# Antibody variants against steroid Delta-isomerase

The starting design was an antibody Fv directed at steroid Delta-isomerase from Actinomycetes. All structures and binding effects described here were predicted computationally, not measured.

Target sequence: MPSRDEICAVVDSYVKLLGSHQIDELMELFHQGAVQHEPVGVRTNRGFDEIRAFFAESEDTPFTVSLLTPVTVVGKFAAMQMRVEREGLEDFASTDLFEFDDNCKILSITAVPDIKALIP

Starting design: VH: QVQLVQSGAEVKKPGASVKVSCKASGYRFFFFNIHWVRQAPGQGLEWIGYINILENETYYNQKFKNRVTMTRDTSTSTAYMELSRLRSEDTAVYYCARAPVTRTDKGHRMDIWGQGTTLTVSS VL: DIQMTQSPSSLSASVGDRVTITCKASQSLSWDGKNYLNWYQQKPGKAPKLLIYAASTLQSGVPSRFSGSGSGTDFTLTISPVQAEDFATYYCQQGYDRPLTFGAGTKLELK

Backbone model:
Amino acid sequence: MPSRDEICAVVDSYVKLLGSHQIDELMELFHQGAVQHEPVGVRTNRGFDEIRAFFAESEDTPFTVSLLTPVTVVGKFAAMQMRVEREGLEDFASTDLFEFDDNCKILSITAVPDIKALIP
Amino acid sequence: QVQLVQSGAEVKKPGASVKVSCKASGYRFFFFNIHWVRQAPGQGLEWIGYINILENETYYNQKFKNRVTMTRDTSTSTAYMELSRLRSEDTAVYYCARAPVTRTDKGHRMDIWGQGTTLTVSS
Amino acid sequence: DIQMTQSPSSLSASVGDRVTITCKASQSLSWDGKNYLNWYQQKPGKAPKLLIYAASTLQSGVPSRFSGSGSGTDFTLTISPVQAEDFATYYCQQGYDRPLTFGAGTKLELK
Repeated sequence: MPSRDEICAVVDSYVKLLGSHQIDELMELFHQGAVQHEPVGVRTNRGFDEIRAFFAESEDTPFTVSLLTPVTVVGKFAAMQMRVEREGLEDFASTDLFEFDDNCKILSITAVPDIKALIP
Repeated sequence: QVQLVQSGAEVKKPGASVKVSCKASGYRFFFFNIHWVRQAPGQGLEWIGYINILENETYYNQKFKNRVTMTRDTSTSTAYMELSRLRSEDTAVYYCARAPVTRTDKGHRMDIWGQGTTLTVSS
Repeated sequence: DIQMTQSPSSLSASVGDRVTITCKASQSLSWDGKNYLNWYQQKPGKAPKLLIYAASTLQSGVPSRFSGSGSGTDFTLTISPVQAEDFATYYCQQGYDRPLTFGAGTKLELK
């Protein structure tokens, strides 16, 4: 049973590792059978191989990420919004919903990226 | 590595249609627009339109309205352009090109281009 | 539609020269402090390659001998020093308003 503090630490690590492009360490946060909806309604990546391939796509496109909101937690779920900054492009936001297992591994991510959103 | 790979050359008769494919790899397909641009032999570049991949929204040059349809398949990371009621003046190389999504619809720039697809329309 | 006028239509240069190519828009390309003008290079049988966007911003991986300047309606691409691989056709393109339009091109030839 993951605690609130454990869940927040994993989400913070996700943002840090995503922004530093540490794909091997990023994959350690995931359950081996995790499901990633990114973007929701458009693409679903199932399991380590597909999720790793998704993150590897971004290695050739430099970007940085930071939290726009606190991490909110209920039960084994968390949500947050992050700012994505890309070289030569306008910033955008993604709202991500996480589900965790009893070992605080990510079972699913649902991402709602809004490339046209105004970010303060 | 980022690339766009287009389908092969086409030879068509006037009145026919052509559908050109543009397969993207090496980047997140749904975070960019795909533009289509053509170049007649010995001529400059002419913009046909673009598709916003994420929203599946299309914007056409009025010159081609009612003859052009742009589509995409996110499961194969492929964009398509279909041009109907072909004329000899449609003989050109057709390029697909990636462009960043813009919030204001200003600043369209085509940073990655496909290799081009030669279309010959002759009777 | 925004008309883009390039000059000259062609020019000859030697390796080591400084060349300038101009592009004039039929209306201002300036909005919210930015100028929506791009430059492309095209070699025979090849797709265009983006060099400069937003009038003066160098595309990643493009050599610093390419530079762009100008604002409003008048824009300049400068190549200094010209190298052997720079002999090509250059196009400006406005990204201000649909339909997107290109200049007619400027062919840079070895003298």

Numbering is sequential along each chain. The heavy chain formed the interface. In CDR-H1, Arg28 lay against target Phe54 and Ser58, Phe30 against target Glu38, Pro39 and Phe54, and Phe31 against target Phe92, Pro113 and Ile115. CDR-H3 met target loops at Gly88, Leu89, Ile115, Lys116 and Leu118.

## 1. Heavy Phe31Leu

Heavy Phe31Leu strengthened the modelled interaction and became the baseline. Leucine kept target Phe92 and Ile115 but gave up Pro113, which heavy Phe30 now touched. Heavy Leu54 reached target Ile115, and heavy Thr74 hydrogen-bonded to the backbone of target Val42. The benefit may have come from these surrounding adjustments.

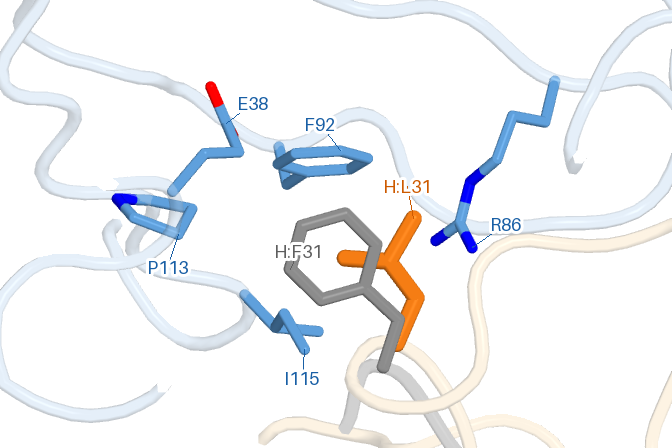
Heavy Phe31Leu is shown with the old side chain gray, the new one orange, and target residues including Phe92, Pro113 and Ile115 blue. Dashes in these pictures mark polar contacts in a single prediction; the text counts only contacts that most of the models share.

## 2. Heavy Arg103Trp

Heavy Arg103Trp scored below the baseline and was dropped. Tryptophan still lay against target Lys116 and Leu118, but lost arginine's salt bridge to target Glu90 and hydrogen bonds to the Lys116 and Ala117 backbone. Nonpolar contact apparently could not replace these polar links.

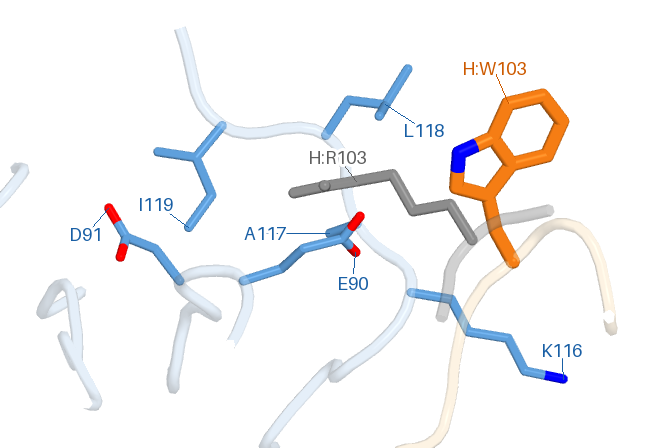
Heavy Arg103Trp is shown with target Glu90, Lys116, Ala117 and Leu118.

## 3. Heavy Leu31Tyr

Heavy Leu31Tyr scored about level with the baseline, so leucine stayed. Tyrosine added target Pro113 and a hydrogen bond to target Glu38, while heavy Phe30, Leu54 and Thr74 lost the contacts gained in variant 1. These changes may have cancelled out.

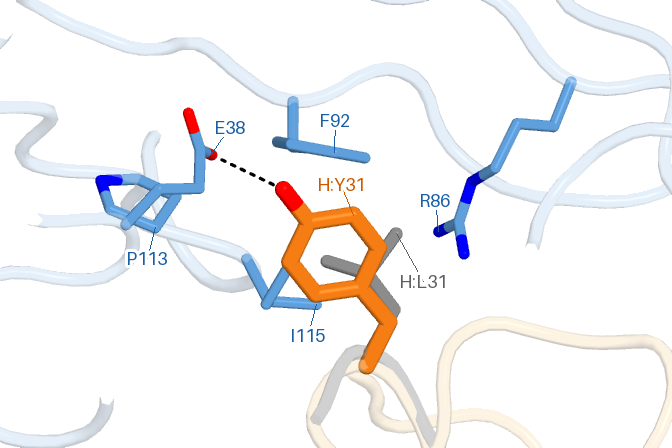
Heavy Leu31Tyr is shown with target Glu38, Phe92, Pro113 and Ile115.

## 4. Heavy Phe30Ile, Leu31Asn and Arg103Tyr

Together, heavy Phe30Ile, Leu31Asn and Arg103Tyr scored far below the baseline and were discarded. The variant could not be placed reliably, so its contacts were unknown. Shrinking the hydrophobic surface of CDR-H1 while removing the charge facing target Glu90 plausibly undermined both loops at once.

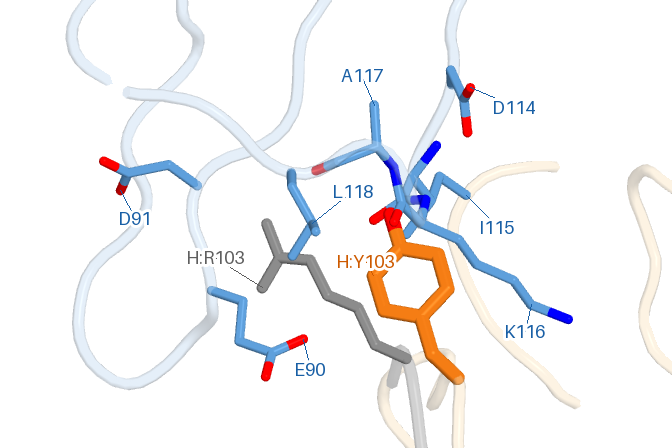
Heavy Arg103Tyr is overlaid on the earlier design's pose, with target Glu90, Lys116 and Leu118.

## 5. Heavy Val101Glu, Thr104Asn and Arg109Asn

Heavy Val101Glu, Thr104Asn and Arg109Asn left the modelled interaction essentially unchanged and were not kept. Heavy Glu101 retained target Ile115 but not Lys116, heavy Asn109 lost the hydrogen bond to the target Gly88 backbone, and heavy position 104 had no stable contact either way. A new backbone hydrogen bond from heavy Arg103 to target Glu90 may have offset these and other losses.

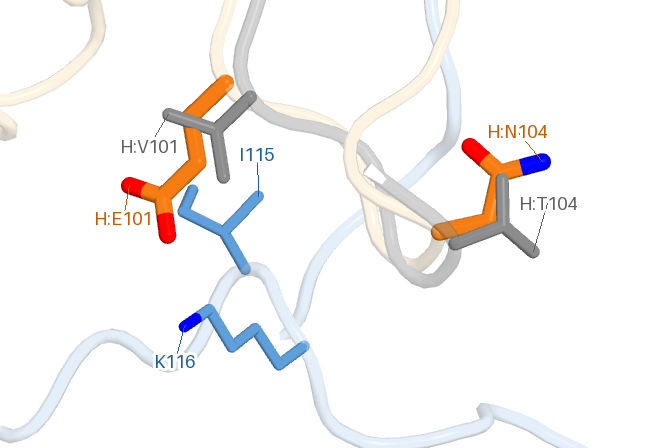
Heavy Val101Glu and Thr104Asn are shown with target Ile115 and Lys116.

## 6. Heavy Phe30Asn

Heavy Phe30Asn roughly matched the baseline and was not adopted. Phenylalanine had touched target Glu38, Pro39, Phe54 and Pro113, whereas asparagine reached only Pro39. Heavy Leu31 took over the Pro113 contact, which only partly explained why losing the ring was tolerated.

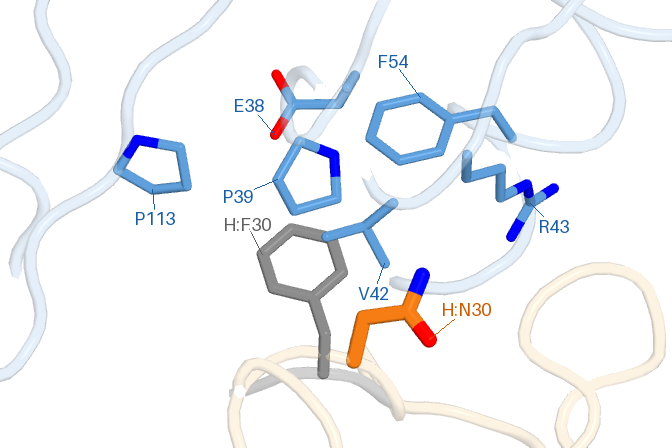
Heavy Phe30Asn is shown with target Glu38, Pro39, Phe54 and Pro113.

## 7. Heavy Tyr27Lys

With heavy Tyr27Lys, the modelled interaction held steady and the baseline stood. Tyrosine had bonded to target Glu57 backbone to backbone. Lysine engaged much of the target stretch from Phe54 to Asp60, including a salt bridge to Glu59, and heavy Arg28 gained salt bridges too. However, hydrogen bonds from heavy Gln1 and Gly26 disappeared. Those losses, and the cost of stripping water from charges, may have absorbed the gains.

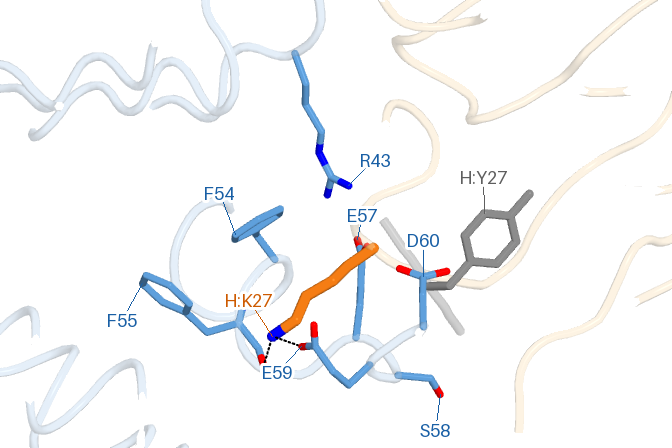
Heavy Tyr27Lys is shown with target Phe54, Glu57, Glu59 and Asp60, the old binder overlaid on the new pose.

## 8. Heavy Arg28Glu, Phe30Tyr and Leu31Lys

The modelled interaction got weaker with heavy Arg28Glu, Phe30Tyr and Leu31Lys, and none was retained. Heavy Tyr30 and Lys31 preserved their predecessors' contacts, with tyrosine adding a hydrogen bond to target Glu38. Heavy Glu28 lost target Phe54 and the hydrogen bond to Ser58, and sat near target Glu38. Charge repulsion was a plausible cause, as was placing lysine against a hydrophobic patch.

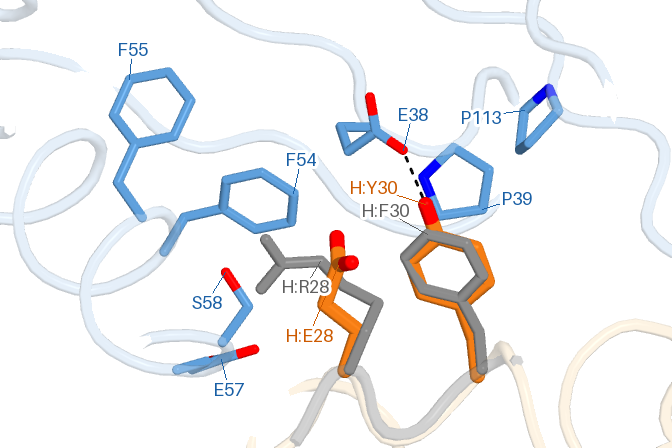
Heavy Phe30Tyr and Arg28Glu are shown with target Glu38, Pro39, Phe54 and Ser58.

## 9. Heavy Tyr27Val, Phe32Tyr and Val101Gln

Heavy Tyr27Val, Phe32Tyr and Val101Gln scored above the baseline and were all carried forward. Heavy Val27 kept the backbone bond to target Glu57, heavy Tyr32 lost steady contact with target Leu89, and heavy Gln101 held target Ile115 but not Lys116. Heavy Arg103 gained a backbone hydrogen bond to target Glu90, as it had in variant 5 without net benefit. The contacts did not explain the improvement.

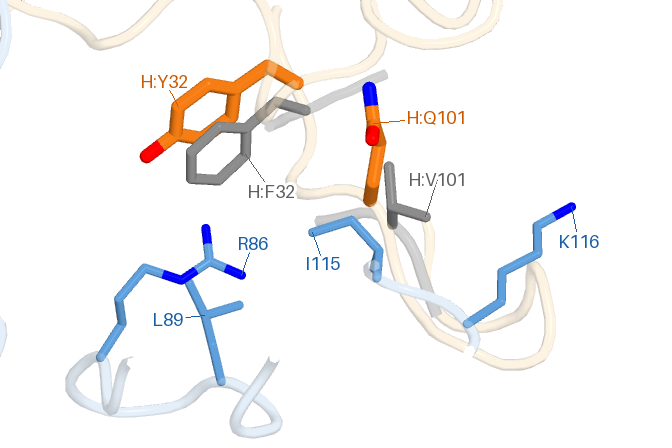
Heavy Val101Gln and Phe32Tyr are shown with target Leu89, Ile115 and Lys116.

## 10. Heavy Leu31Ile, Thr102Asn and Arg103Lys

Combining heavy Leu31Ile, Thr102Asn and Arg103Lys weakened the modelled interaction, leaving the baseline in place. Heavy Ile31 touched target Arg86 instead of Phe92, and heavy position 102 remained peripheral. Heavy Lys103 still made hydrogen bonds but lacked the salt bridge to target Glu90 and the contact with Leu118. Even conservative replacements thus altered contacts, and the losses at either position could have mattered.

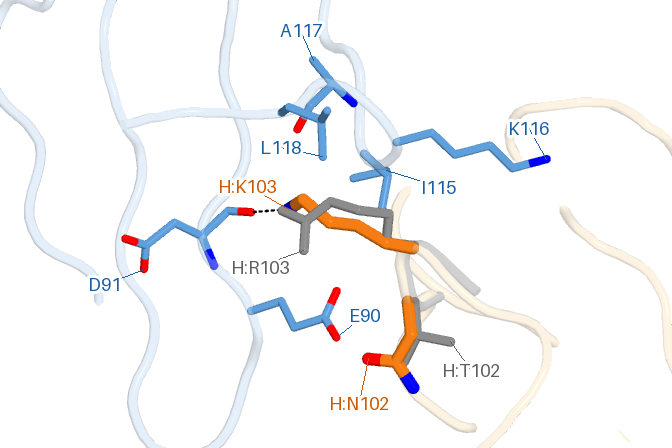
Heavy Arg103Lys and Thr102Asn are shown with target Glu90, Asp91, Lys116 and Leu118.

## 11. Heavy Gly26Arg, Val27Tyr and Arg28Thr

The modelled interaction got stronger with heavy Gly26Arg, Val27Tyr and Arg28Thr, giving a new baseline. Where glycine had only grazed the target, heavy Arg26 formed a salt bridge with target Asp60. Heavy Tyr27 kept the backbone bond, and heavy Phe30 regained target Glu38. These gains seemingly outweighed heavy Thr28's looser contact with target Phe54 and Ser58, although no edit was tested alone.

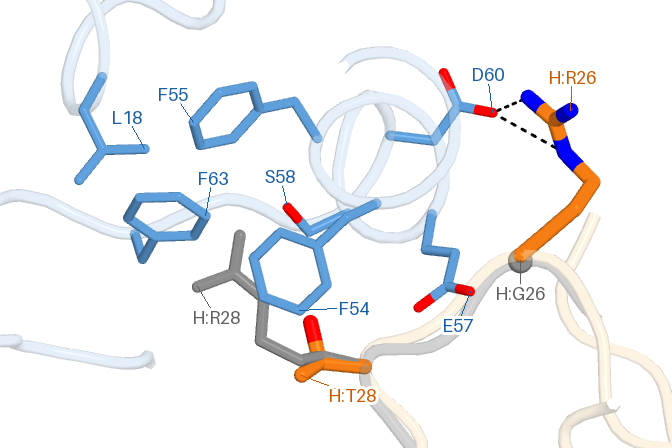
Heavy Arg28Thr and Gly26Arg are shown with target Phe54, Ser58 and Asp60.

## 12. Heavy Leu31Tyr, Tyr32Phe and Gln101Ala

Heavy Leu31Tyr, Tyr32Phe and Gln101Ala made the modelled interaction much weaker and were rejected. Heavy Tyr31 added target Pro113 and Ile115, heavy Ala101 nearly lost Ile115, and heavy Phe32 made no lasting contact. Heavy Phe30 lost target Pro113, and heavy Arg103 lost hydrogen bonds to the target backbone. Because Leu31Tyr had been neutral on an earlier baseline, the other edits or the combination probably caused the drop.

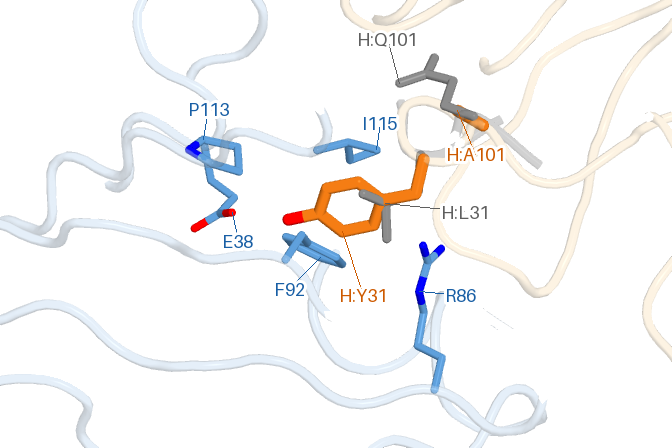
Heavy Leu31Tyr and Gln101Ala are shown with target Arg86, Phe92, Pro113 and Ile115.

## 13. Heavy Arg26His and Thr102Trp, light Tyr53Gly

The variant with heavy Arg26His, heavy Thr102Trp and light Tyr53Gly scored below the baseline and was set aside. Histidine, usually uncharged, lost the salt bridge to target Asp60. Tryptophan settled against target Leu89 and Glu90, but heavy Arg103 lost target Leu118. The light-chain edit removed a marginal contact with target Gly88. The losses presumably outweighed the added surface.

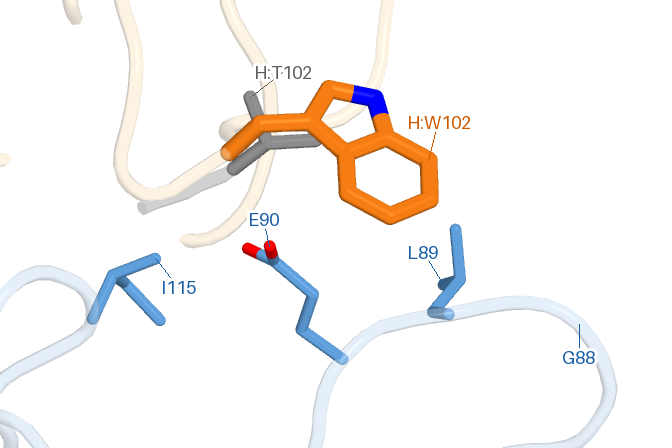
Heavy Thr102Trp is shown with target Gly88, Leu89, Glu90 and Ile115.

## 14. Heavy Tyr32Pro

Heavy Tyr32Pro scored far below the baseline, so tyrosine stayed. Although tyrosine had only brushed target Leu89, replacing it shifted the pose: heavy Tyr27 lost its bond to target Glu57, and heavy Phe30 left target Glu38 and Pro39. Proline restricts the backbone and lacks an amide hydrogen, so it probably distorted CDR-H1.

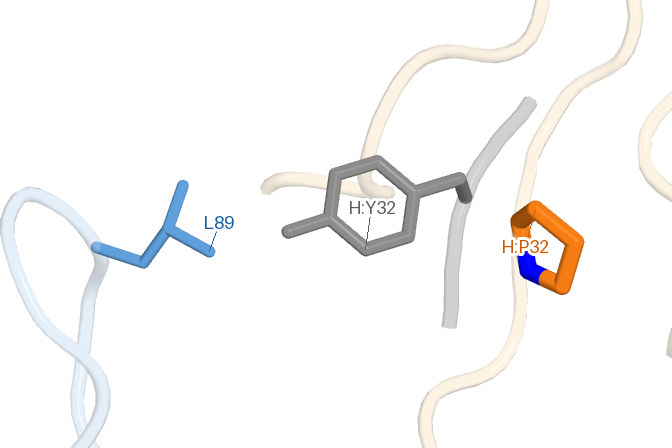
Heavy Tyr32Pro is shown with target Leu89.

## 15. Heavy Thr28Trp

Heavy Thr28Trp scored above the baseline and was kept. Threonine had made only glancing contact, whereas tryptophan lay against target Phe54, Glu57, Ser58 and Phe63 and hydrogen-bonded to the Phe54 backbone. Heavy Arg26 also gained a salt bridge to target Glu59, though heavy Phe30 lost target Glu38. A broad ring able to donate a hydrogen bond appeared to suit this partly aromatic surface.

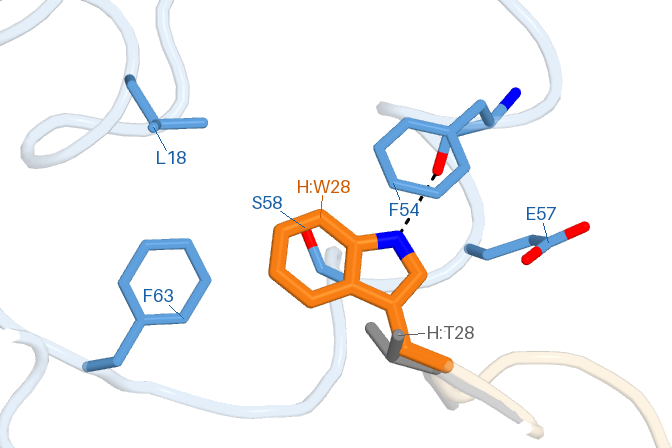
Heavy Thr28Trp is shown with target Phe54, Glu57, Ser58 and Phe63.

## 16. Heavy Thr102Asn, Arg103Glu and Arg109Gln

Heavy Thr102Asn, Arg103Glu and Arg109Gln gave a weaker modelled interaction and were dropped. Heavy Glu103 put a negative charge beside target Glu90, where arginine had formed a salt bridge. Heavy Gln109 lost target Gly88, heavy Gln101 lost target Ile115, and heavy Asn102 stayed peripheral. The charge reversal was the likeliest cause, but it was not isolated.

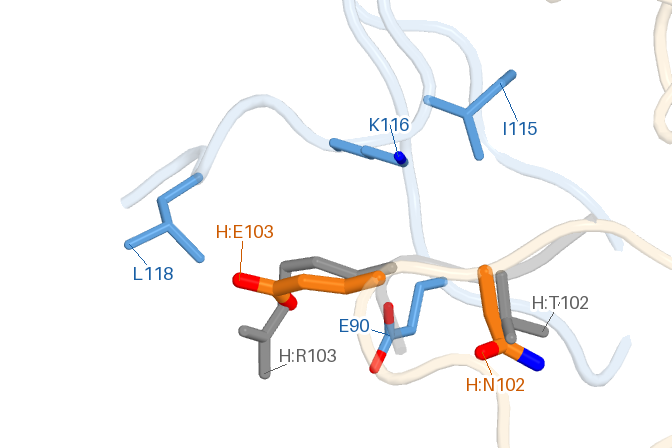
Heavy Arg103Glu and Thr102Asn are shown with target Glu90, Ile115, Lys116 and Leu118.

## The best design and what the target wants

Variant 15 was the best design, scoring far above the start with a confidently predicted interface. It differed from the start by heavy Gly26Arg, Arg28Trp, Phe31Leu, Phe32Tyr and Val101Gln.

Final design: VH: QVQLVQSGAEVKKPGASVKVSCKASRYWFFLYNIHWVRQAPGQGLEWIGYINILENETYYNQKFKNRVTMTRDTSTSTAYMELSRLRSEDTAVYYCARAPQTRTDKGHRMDIWGQGTTLTVSS VL: DIQMTQSPSSLSASVGDRVTITCKASQSLSWDGKNYLNWYQQKPGKAPKLLIYAASTLQSGVPSRFSGSGSGTDFTLTISPVQAEDFATYYCQQGYDRPLTFGAGTKLELK

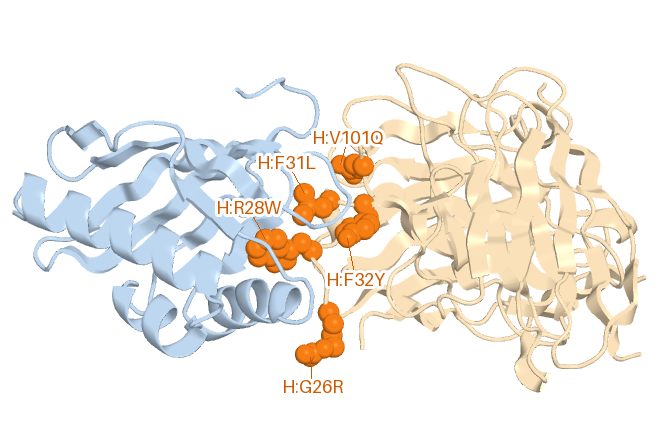
The whole final complex is shown with the target pale blue, the binder pale orange and side chains that differ from the start as orange spheres.

The predictions favored an interface carried by CDR-H1 and CDR-H3. Single edits supported tryptophan at heavy 28 against target Phe54 and Phe63, leucine at heavy 31 against target Phe92, and arginine at heavy 103, pairing with target Glu90 while lying along Lys116 and Leu118. Grouped edits gave less direct support to arginine at heavy 26 beside the acidic target Glu59 and Asp60, tyrosine at heavy 32, and glutamine at heavy 101 against target Ile115. Heavy 27 and 30 were more permissive, accepting lysine and asparagine respectively.

The predictions disfavored proline at heavy 32 and every variant that replaced heavy Arg103. Less directly, they argued against acidic side chains near target Glu38 or Glu90. Extra contacts alone were not enough: the favored designs matched local charge and aromatic surface while keeping both loops engaged.